Side-chain substitutions in an antibody Fv designed against TsaE

The target, tRNA threonylcarbamoyladenosine biosynthesis protein TsaE: MEIRFMLDGIQEAARQFWQAGDGAKVFAFHGAMGAGKTTFIHALCAVKGVTSTVGSPTFSIINEYVWPGGSMFHIDLYRLKGEEEAIQAGVEDCLYSGNICLVEWPERAEGIFPDGTVPVFISAIDPQTRVLRIGDK

The starting Fv: VH: EVKLVESGGGLVQPGGSLTLSCATSGFTSEYDRDYWVRQTPEKRLEWVAYIRIYKGRKYYSDAVKGRFTISRDNAKNTLFLQMSRLKSEDTAVYYCARYENNALTYWGQGTSVTVSS VL: DVVMTQTPLSLPVSLGDQASISCRSSQSPLGILSFRNVHWYLQKPGQSPKLLIYKVSNRYSGVPDRFSGSGSGTDFTLKISRVEAEDLGVYFCSQRLQPPSLTFGGGTKLEIK

The two are predicted to dock like this:
């Protein structure tokens, strides 16, 4: 499934994402630095009714948010060196908790993901337009 | 309902080996993990090892690392603990348990292991 | 190493009394990770442990409402509003602060008198 959006359409794109991903828990976000992964994840959290700020000026591997369905985790693996470091940080416990997990840089710890993990690919078509591809082809 | 039934406990001499089994039944999710937890004669509870059911990733406490091996036969829904180089400190009742929803939700009845000369 | 300290070690009560059991963690979780919260188990005489309270304050299925859990940070409490004979046994708290490790408290024996 494919979703195209510009920044002013990001909330509607996030709503479409949640409709398409219904039933899935773990989403692995792929894309180059600056492709908009973190910005889109913030929009995903906002649509679910999370009011906390996502992301921090200080490095944070795991951010936990509360919404009516339970907990939601935003996980950024960029600075980790592998699976063992991710496990020690509690990432694997999040991924297998039954809560929604939105994961950036999944390639840093590929072996820890549940089989039901949905890959999400974000890329820029031009400076203002992004394309999301949800799931394998 | 998840059920777990341990077997294979007994008396063994120091340095000996023993394999415990745990028959599991009921629903299994890829999000679940199976534990071995032991209760010492002093009644303390200690985690021993756990395994991710589908991915098979294994974890061990420092007390048993290098001596014990956890494994699971998913076709038979059977959890194993192979114990080697047993010490008197390994004397305990060994429970298998299902970790579900962030807690050890289901426990077996336990099997007794005594390591004594 | 994470240590969970339970107090008291033994808690004699009369039937109908309120009971309170404390569990203290040697380390604070980095506060927002819900899976690192405290859980409580009851081991009745001659039985295996059974889940009683999960995630600090949630009663497991079939657990009477006279059981309540509370706490945050490093300090957690299990309360029984009116002790009944079936509540006798050993209570354990647990927490996962340093994955992959799982830590149990030393236990509190609830007994009559």
């Amino acid at each position: 499934m494919e979703i195209r959006f510009m920044l002013d359409g990001i909330q509607e794109a996030a709503r479409q994402f949640w409709q398409a991903g219904d039933g899935a828990k773990v989403f692995a976000f792929h894309g180059a630095m600056g492709a908009g992964k973190t910005t889109f994840i913030h929009a995903l959290c906002a649509v679910k009714g999370v009011t906390s700020t996502v992301g921090s000026p200080t490095f944070s591997i795991i951010n936990e948010y509360v919404w009516p369905g339970g907990s939601m985790f935003h996980i950024d693996l960029y600075r980790l060196k592998g699976e063992e470091e991710a496990i020690q940080a509690g990432v694997e416990d999040c991924l297998y908790s039954g809560n929604i997990c939105l994961v950036e840089w999944p390639e840093r710890a590929e072996g820890i993901f549940p089989d039901g993990t949905v890959p999400v690919f974000i890329s820029a078509i031009d400076p203002q337009t992004r394309v999301l591809r949800i799931g394998d082809k | 309902e998840v059920k777990l039934v341990e077997s294979g406990g007994g008396l063994v001499q120091p340095g000996g080996s023993l394999t415990l089994s745990c028959a599991t039944s009921g629903f299994t999710s890829e999000y679940d993990r199976d534990y071995w937890v032991r209760q010492t004669p002093e009644k303390r509870l200690e985690w021993v090892a756990y395994i991710r059911i589908y991915k098979g990733r294994k974890y061990y406490s420092d007390a048993v690392k290098g001596r014990f091996t956890i494994s699971r036969d998913n076709a038979k829904n059977t959890l194993f603990l192979q114990m080697s180089r047993l010490k008197s400190e390994d004397t305990a009742v060994y429970y298998c348990a299902r970790y579900e929803n962030n807690a050890l939700t289901y426990w077996g009845q336990g099997t007794s292991v005594t390591v004594s000369s | 190493d994470v240590v969970m300290t339970q107090t008291p070690l033994s808690l004699p009560v009369s039937l109908g009394d309120q009971a309170s059991i404390s569990c203290r963690s040697s380390q604070s979780p980095l506060g927002i990770l819900s899976f690192r919260n405290v859980h409580w188990y009851l081991q009745k005489p001659g039985q295996s442990p059974k889940l009683l309270i999960y995630k600090v304050s949630n009663r497991y299925s079939g657990v009477p409402d006279r059981f309540s859990g509370s706490g945050s940070g490093t300090d957690f409490t299990l309360k029984i509003s009116r002790v009944e004979a079936e509540d006798l046994g050993v209570y354990f708290c647990s927490q996962r602060l340093q994955p992959p490790s799982l830590t149990f408290g030393g236990g509190t024996k609830l007994e009559i008198k």

The site combines an acidic helical surface (Glu83, Glu92, Asp93), nonpolar side chains such as Ile87 and Tyr96, a strand bearing Ile62 and Glu64, and a loop containing Pro114 and Asp115. Residues are numbered sequentially along each chain; antibody residues are labelled heavy-chain or light-chain, and all others belong to the target. No design was made or tested, and all structures and binding effects are predictions. Each round modifies the best design so far, called the template.

The first round introduces light-chain Leu30Pro in CDR-L1, where the leucine has no stable target contact. The modelled interface improves, and the mutation enters the template. Proline makes no stable contact either, but heavy-chain Tyr50 now packs against Glu92, heavy-chain Arg52 forms a salt bridge with Glu83, and heavy-chain Tyr59 moves its hydrogen bond from Glu92 to Glu83. By restricting the loop backbone, proline may alter how the whole Fv sits.

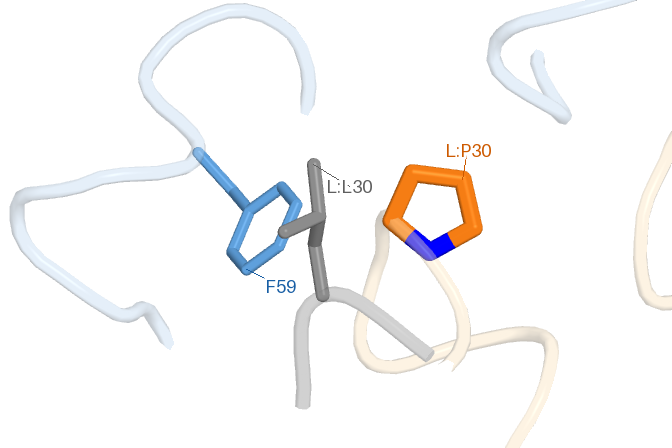
Light-chain Leu30Pro near Phe59, with the old side chain superposed in gray, the new one in orange and the target residue in blue. Dashes in these pictures mark polar contacts in a single prediction; the description keeps to bonds found in a majority of the models.

Heavy-chain Arg33Lys replaces a CDR-H1 arginine that forms salt bridges with Glu92 and Asp93. Predicted affinity is lower. Lysine keeps only the Asp93 bridge, and heavy-chain Tyr50 loses Glu92. Arginine's broad guanidinium group can probably span neighbouring carboxylates in a way that lysine's compact amine cannot.

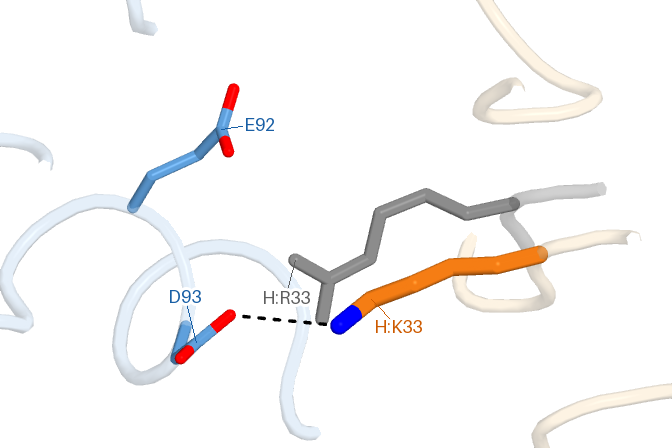
Heavy-chain Arg33Lys with Glu92 and Asp93.

The next round combines heavy-chain Glu30Arg + Arg57Tyr. The glutamate, in CDR-H1, touches Pro114 and hydrogen-bonds to the Asp115 backbone, while the arginine, in CDR-H2, pairs with Glu83. Predicted affinity is essentially unchanged, and the template stays. The new arginine rests against Asp115 and the tyrosine against Glu83, without the former polar bonds. Either those bonds matter little or the two effects cancel.

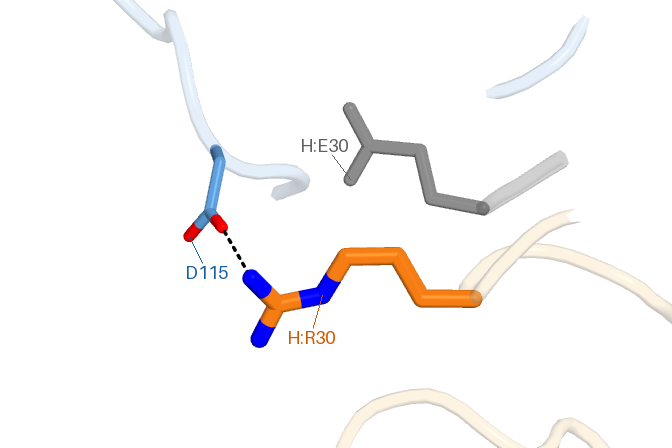
Heavy-chain Glu30Arg with Asp115, the old binder superposed.

Heavy-chain Arg33Asn returns to the arginine that bridges Glu92 and Asp93. The variant is predicted to bind far worse. Short and neutral, asparagine holds no lasting target contact, and a new hydrogen bond from heavy-chain Tyr99 to Asp93 does not compensate. Together with the milder lysine result, this suggests that both charge and reach matter here.

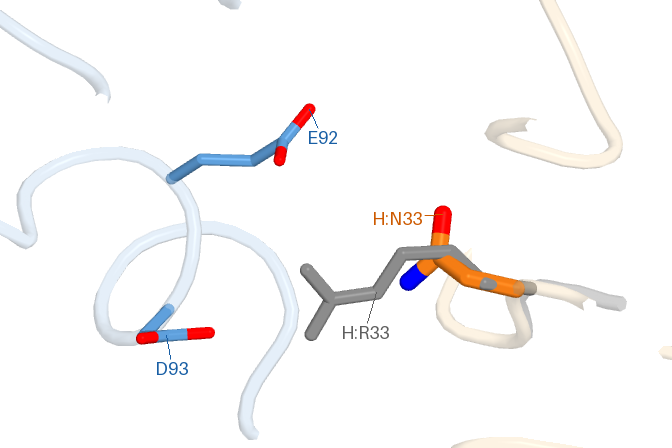
Heavy-chain Arg33Asn with Glu92 and Asp93.

Heavy-chain Tyr31Leu + light-chain Pro29Leu changes a CDR-H1 tyrosine lying against Tyr96 and Pro114, and a CDR-L1 proline with no stable contact. The modelled interface deteriorates. The heavy-chain leucine retains only Tyr96, the light-chain leucine gains no partner, and the Fv shifts, breaking the salt bridge between heavy-chain Arg33 and Glu92. Lost aromatic surface or a looser light-chain loop could be responsible.

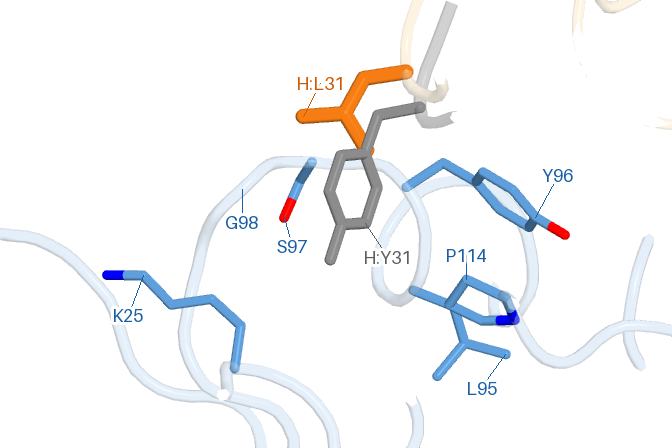
Heavy-chain Tyr31Leu with surrounding target residues, including Tyr96 and Pro114.

In CDR-L3, light-chain Pro99Arg replaces a ring that sits against Ile87 and Gln88. This is expected to reduce affinity sharply. The Fv can no longer be placed reliably, so no new contacts can be assigned. A long, charged side chain may fit poorly here despite the acidic surroundings, and the loop also loses proline's restraint.

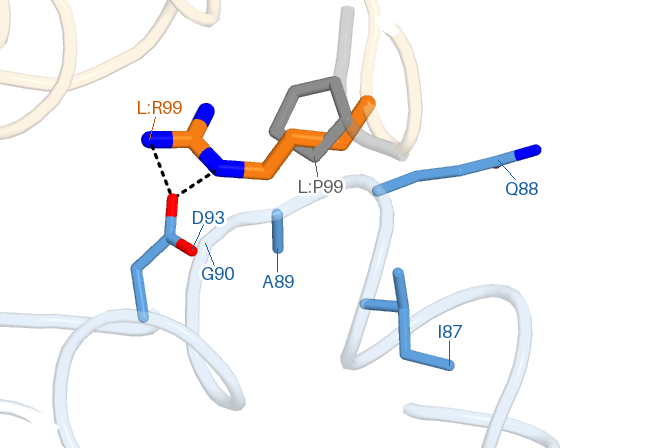
Light-chain Pro99Arg with Ile87, Gln88, Ala89, Gly90 and Asp93.

Light-chain Pro30Lys alters the CDR-L1 proline, which has no persistent target partner. The design is predicted to bind worse. Lysine finds no partner either, and the heavy-chain contacts with Glu83 and Glu92 gained in the first round disappear, consistent with an indirect role for proline.

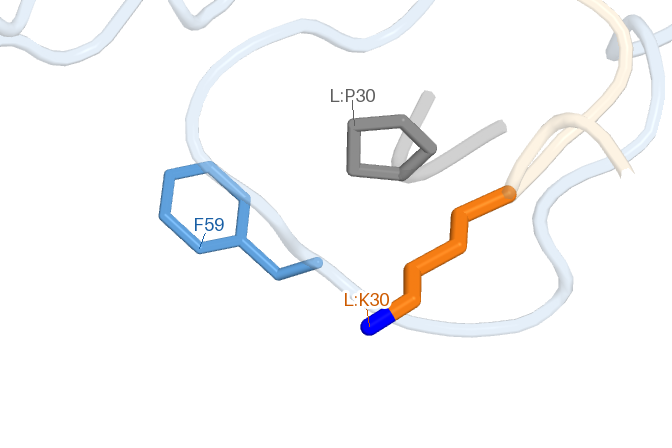
Light-chain Pro30Lys near Phe59.

Light-chain Pro30Val puts a small, branched side chain at the same non-contacting position. Predicted affinity falls. Valine also stays clear of the target, and the same heavy-chain contacts are lost. Since leucine, lysine and valine all trail proline, backbone constraint is a likelier explanation than size or hydrophobicity.

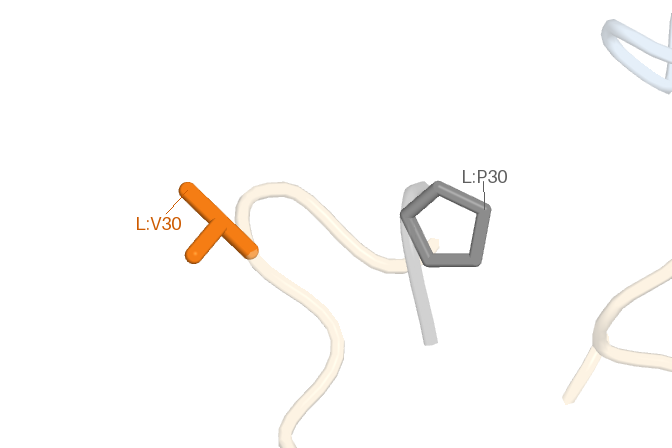
Light-chain Pro30Val, the old binder superposed, with no target residue close enough to draw.

Light-chain Pro99Ser revisits the proline against Ile87 and Gln88. The modelled interface deteriorates, though less than with arginine. Serine keeps Gln88 and hydrogen-bonds to Asp93 but loses Ile87, while heavy-chain Arg52 and Tyr59 lose their bonds to Glu83. Both substitutions suggest that a compact, rigid, nonpolar ring suits this position.

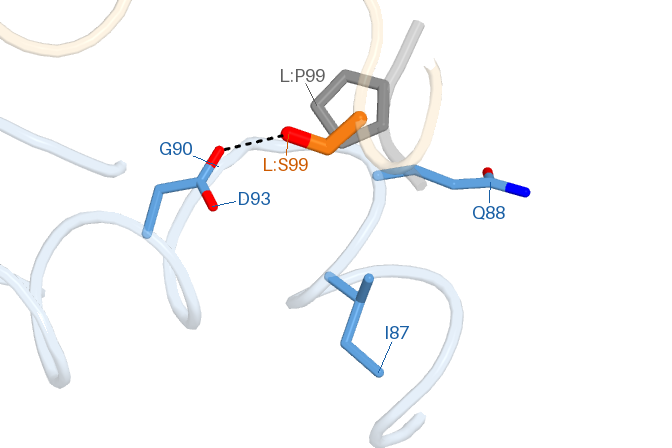
Light-chain Pro99Ser with Ile87, Gln88, Gly90 and Asp93.

Heavy-chain Tyr54Ser + light-chain Gln98Asn changes a CDR-H2 tyrosine that only grazes Asp115 and a CDR-L3 glutamine with no stable contact. The pair is expected to enhance affinity, and both mutations join the template. Serine lies against Pro114 and hydrogen-bonds to Asp115 and the Phe113 backbone, although heavy-chain Lys55 gives up its salt bridge with Asp115. The asparagine remains without a partner. A small hydroxyl side chain plausibly lets CDR-H2 approach the target loop more closely, but neither mutation is examined alone.

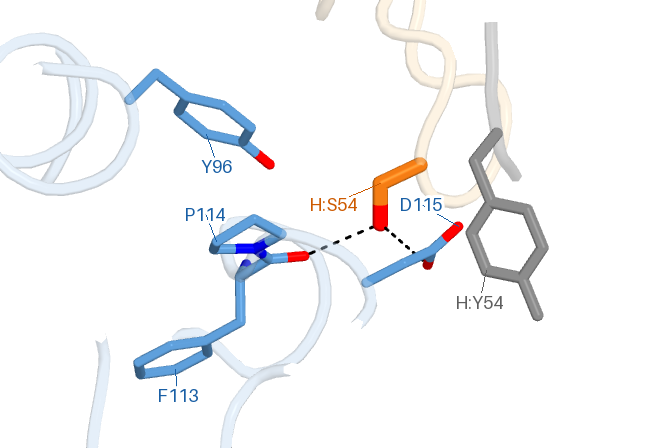
Heavy-chain Tyr54Ser with Tyr96, Phe113, Pro114 and Asp115, the old binder superposed.

Light-chain Pro30Leu + Ser34Gly replaces the proline, which now brushes Gln88, and a CDR-L1 serine hydrogen-bonded to Glu64. Predicted affinity is much lower. Neither new residue holds a contact, and Glu92 loses its salt bridges with heavy-chain Arg33 and light-chain Arg96. The first round suggests that restoring leucine contributes; glycine may add to the cost by removing a hydroxyl and loosening the loop.

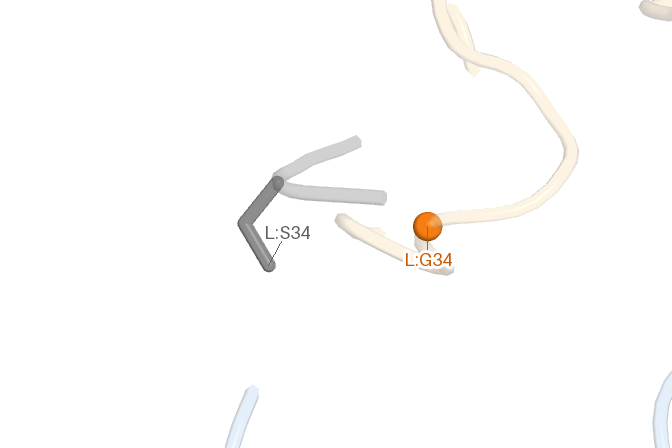
Light-chain Ser34Gly, the old binder superposed, with no target residue close enough to draw.

Light-chain Phe35Leu concerns a CDR-L1 ring that lies against Phe73, Asp93, Cys94 and Ser97. The variant is predicted to bind worse. Leucine touches the same residues, so its own contacts do not explain the result. However, Glu92 again loses its bridges to heavy-chain Arg33 and light-chain Arg96, perhaps because the smaller side chain seats the Fv differently.

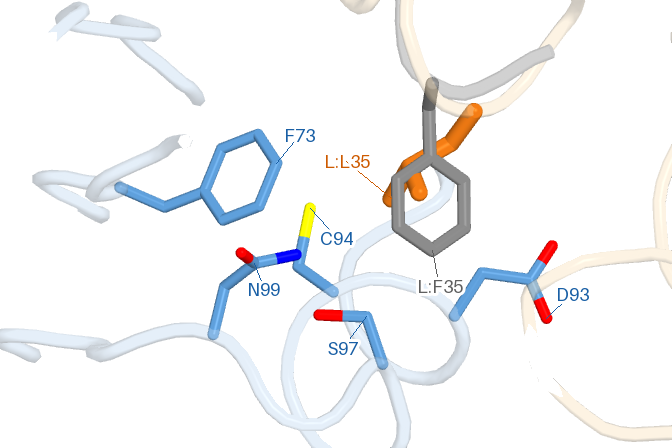
Light-chain Phe35Leu with Phe73, Asp93, Cys94, Ser97 and Asn99.

Heavy-chain Asp32Tyr enlarges a CDR-H1 residue resting against Tyr96. The change is expected to reduce affinity. The new ring makes only marginal contact with Tyr96, and heavy-chain Tyr50 loses its packing against Glu92, although light-chain Arg36 gains hydrogen bonds to the Gln88 and Ala89 backbone. The position may lack room for an aromatic ring to stack.

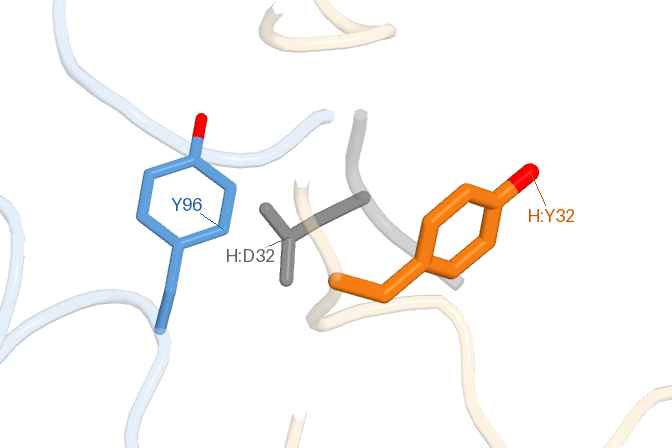
Heavy-chain Asp32Tyr with Tyr96.

Light-chain Ile32Pro replaces a CDR-L1 isoleucine that only skims Glu64. The modelled interface improves, and the mutation is retained. Proline nestles against Ile62, Glu64, Phe73 and Cys94, and the loop's contacts rearrange: light-chain Leu33 reaches Asp93, light-chain Arg36 takes over Glu64 from light-chain Ser34, and light-chain Phe35 leaves Asp93 and Cys94. The ring probably both shapes the loop and fills a largely nonpolar patch.

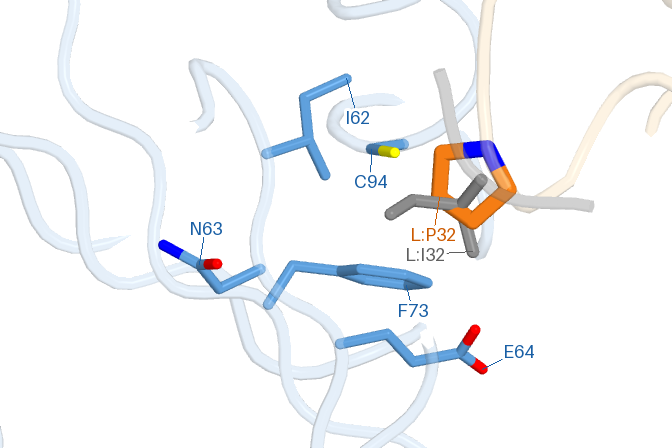
Light-chain Ile32Pro with Ile62, Asn63, Glu64, Phe73 and Cys94, the old binder superposed.

The best design overall carries heavy-chain Tyr54Ser and light-chain Leu30Pro + Ile32Pro + Gln98Asn. Its interface is modelled with confidence, and it is predicted to bind far better than the starting Fv.

Its sequence is: VH: EVKLVESGGGLVQPGGSLTLSCATSGFTSEYDRDYWVRQTPEKRLEWVAYIRISKGRKYYSDAVKGRFTISRDNAKNTLFLQMSRLKSEDTAVYYCARYENNALTYWGQGTSVTVSS VL: DVVMTQTPLSLPVSLGDQASISCRSSQSPPGPLSFRNVHWYLQKPGQSPKLLIYKVSNRYSGVPDRFSGSGSGTDFTLKISRVEAEDLGVYFCSQRLNPPSLTFGGGTKLEIK

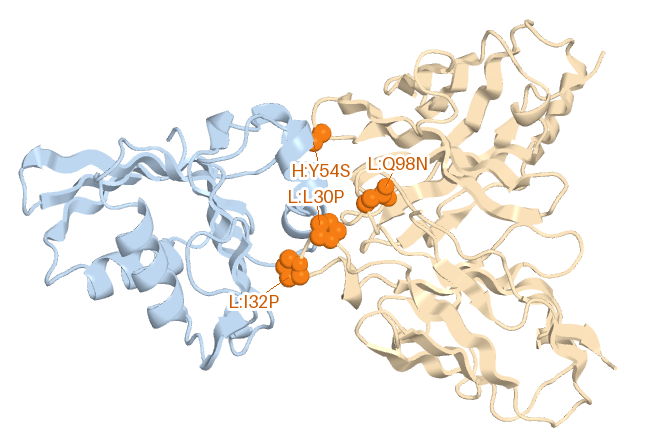
The final complex, with the target in pale blue, the Fv in pale orange and the mutated side chains as orange spheres.

Against TsaE, the predictions favor a basic centre flanked by close-fitting loops. Heavy-chain Arg33 and Arg52 and light-chain Arg96 meet the acidic surface formed by Glu83, Glu92 and Asp93, supported by heavy-chain Tyr50 and Tyr59. Among these, only heavy-chain position 33 is varied, and it prefers arginine to lysine or asparagine. On one flank, the predictions favor proline at light-chain position 30, apparently for loop shape, and at position 32, against Ile62, Phe73 and Cys94, with light-chain Pro99 covering Ile87. On the other, a small hydrogen-bonding residue at heavy-chain position 54 appears to suit the loop from Phe113 to Asp115, though that evidence comes from a paired mutation.

The predictions disfavor replacing those light-chain prolines that were varied, at positions 30 and 99, exchanging light-chain Phe35 for leucine, and placing a bulky ring at heavy-chain position 32. They do not reward positive charge added indiscriminately, and a new local contact seldom compensates when the network around Glu83 and Glu92 is disturbed.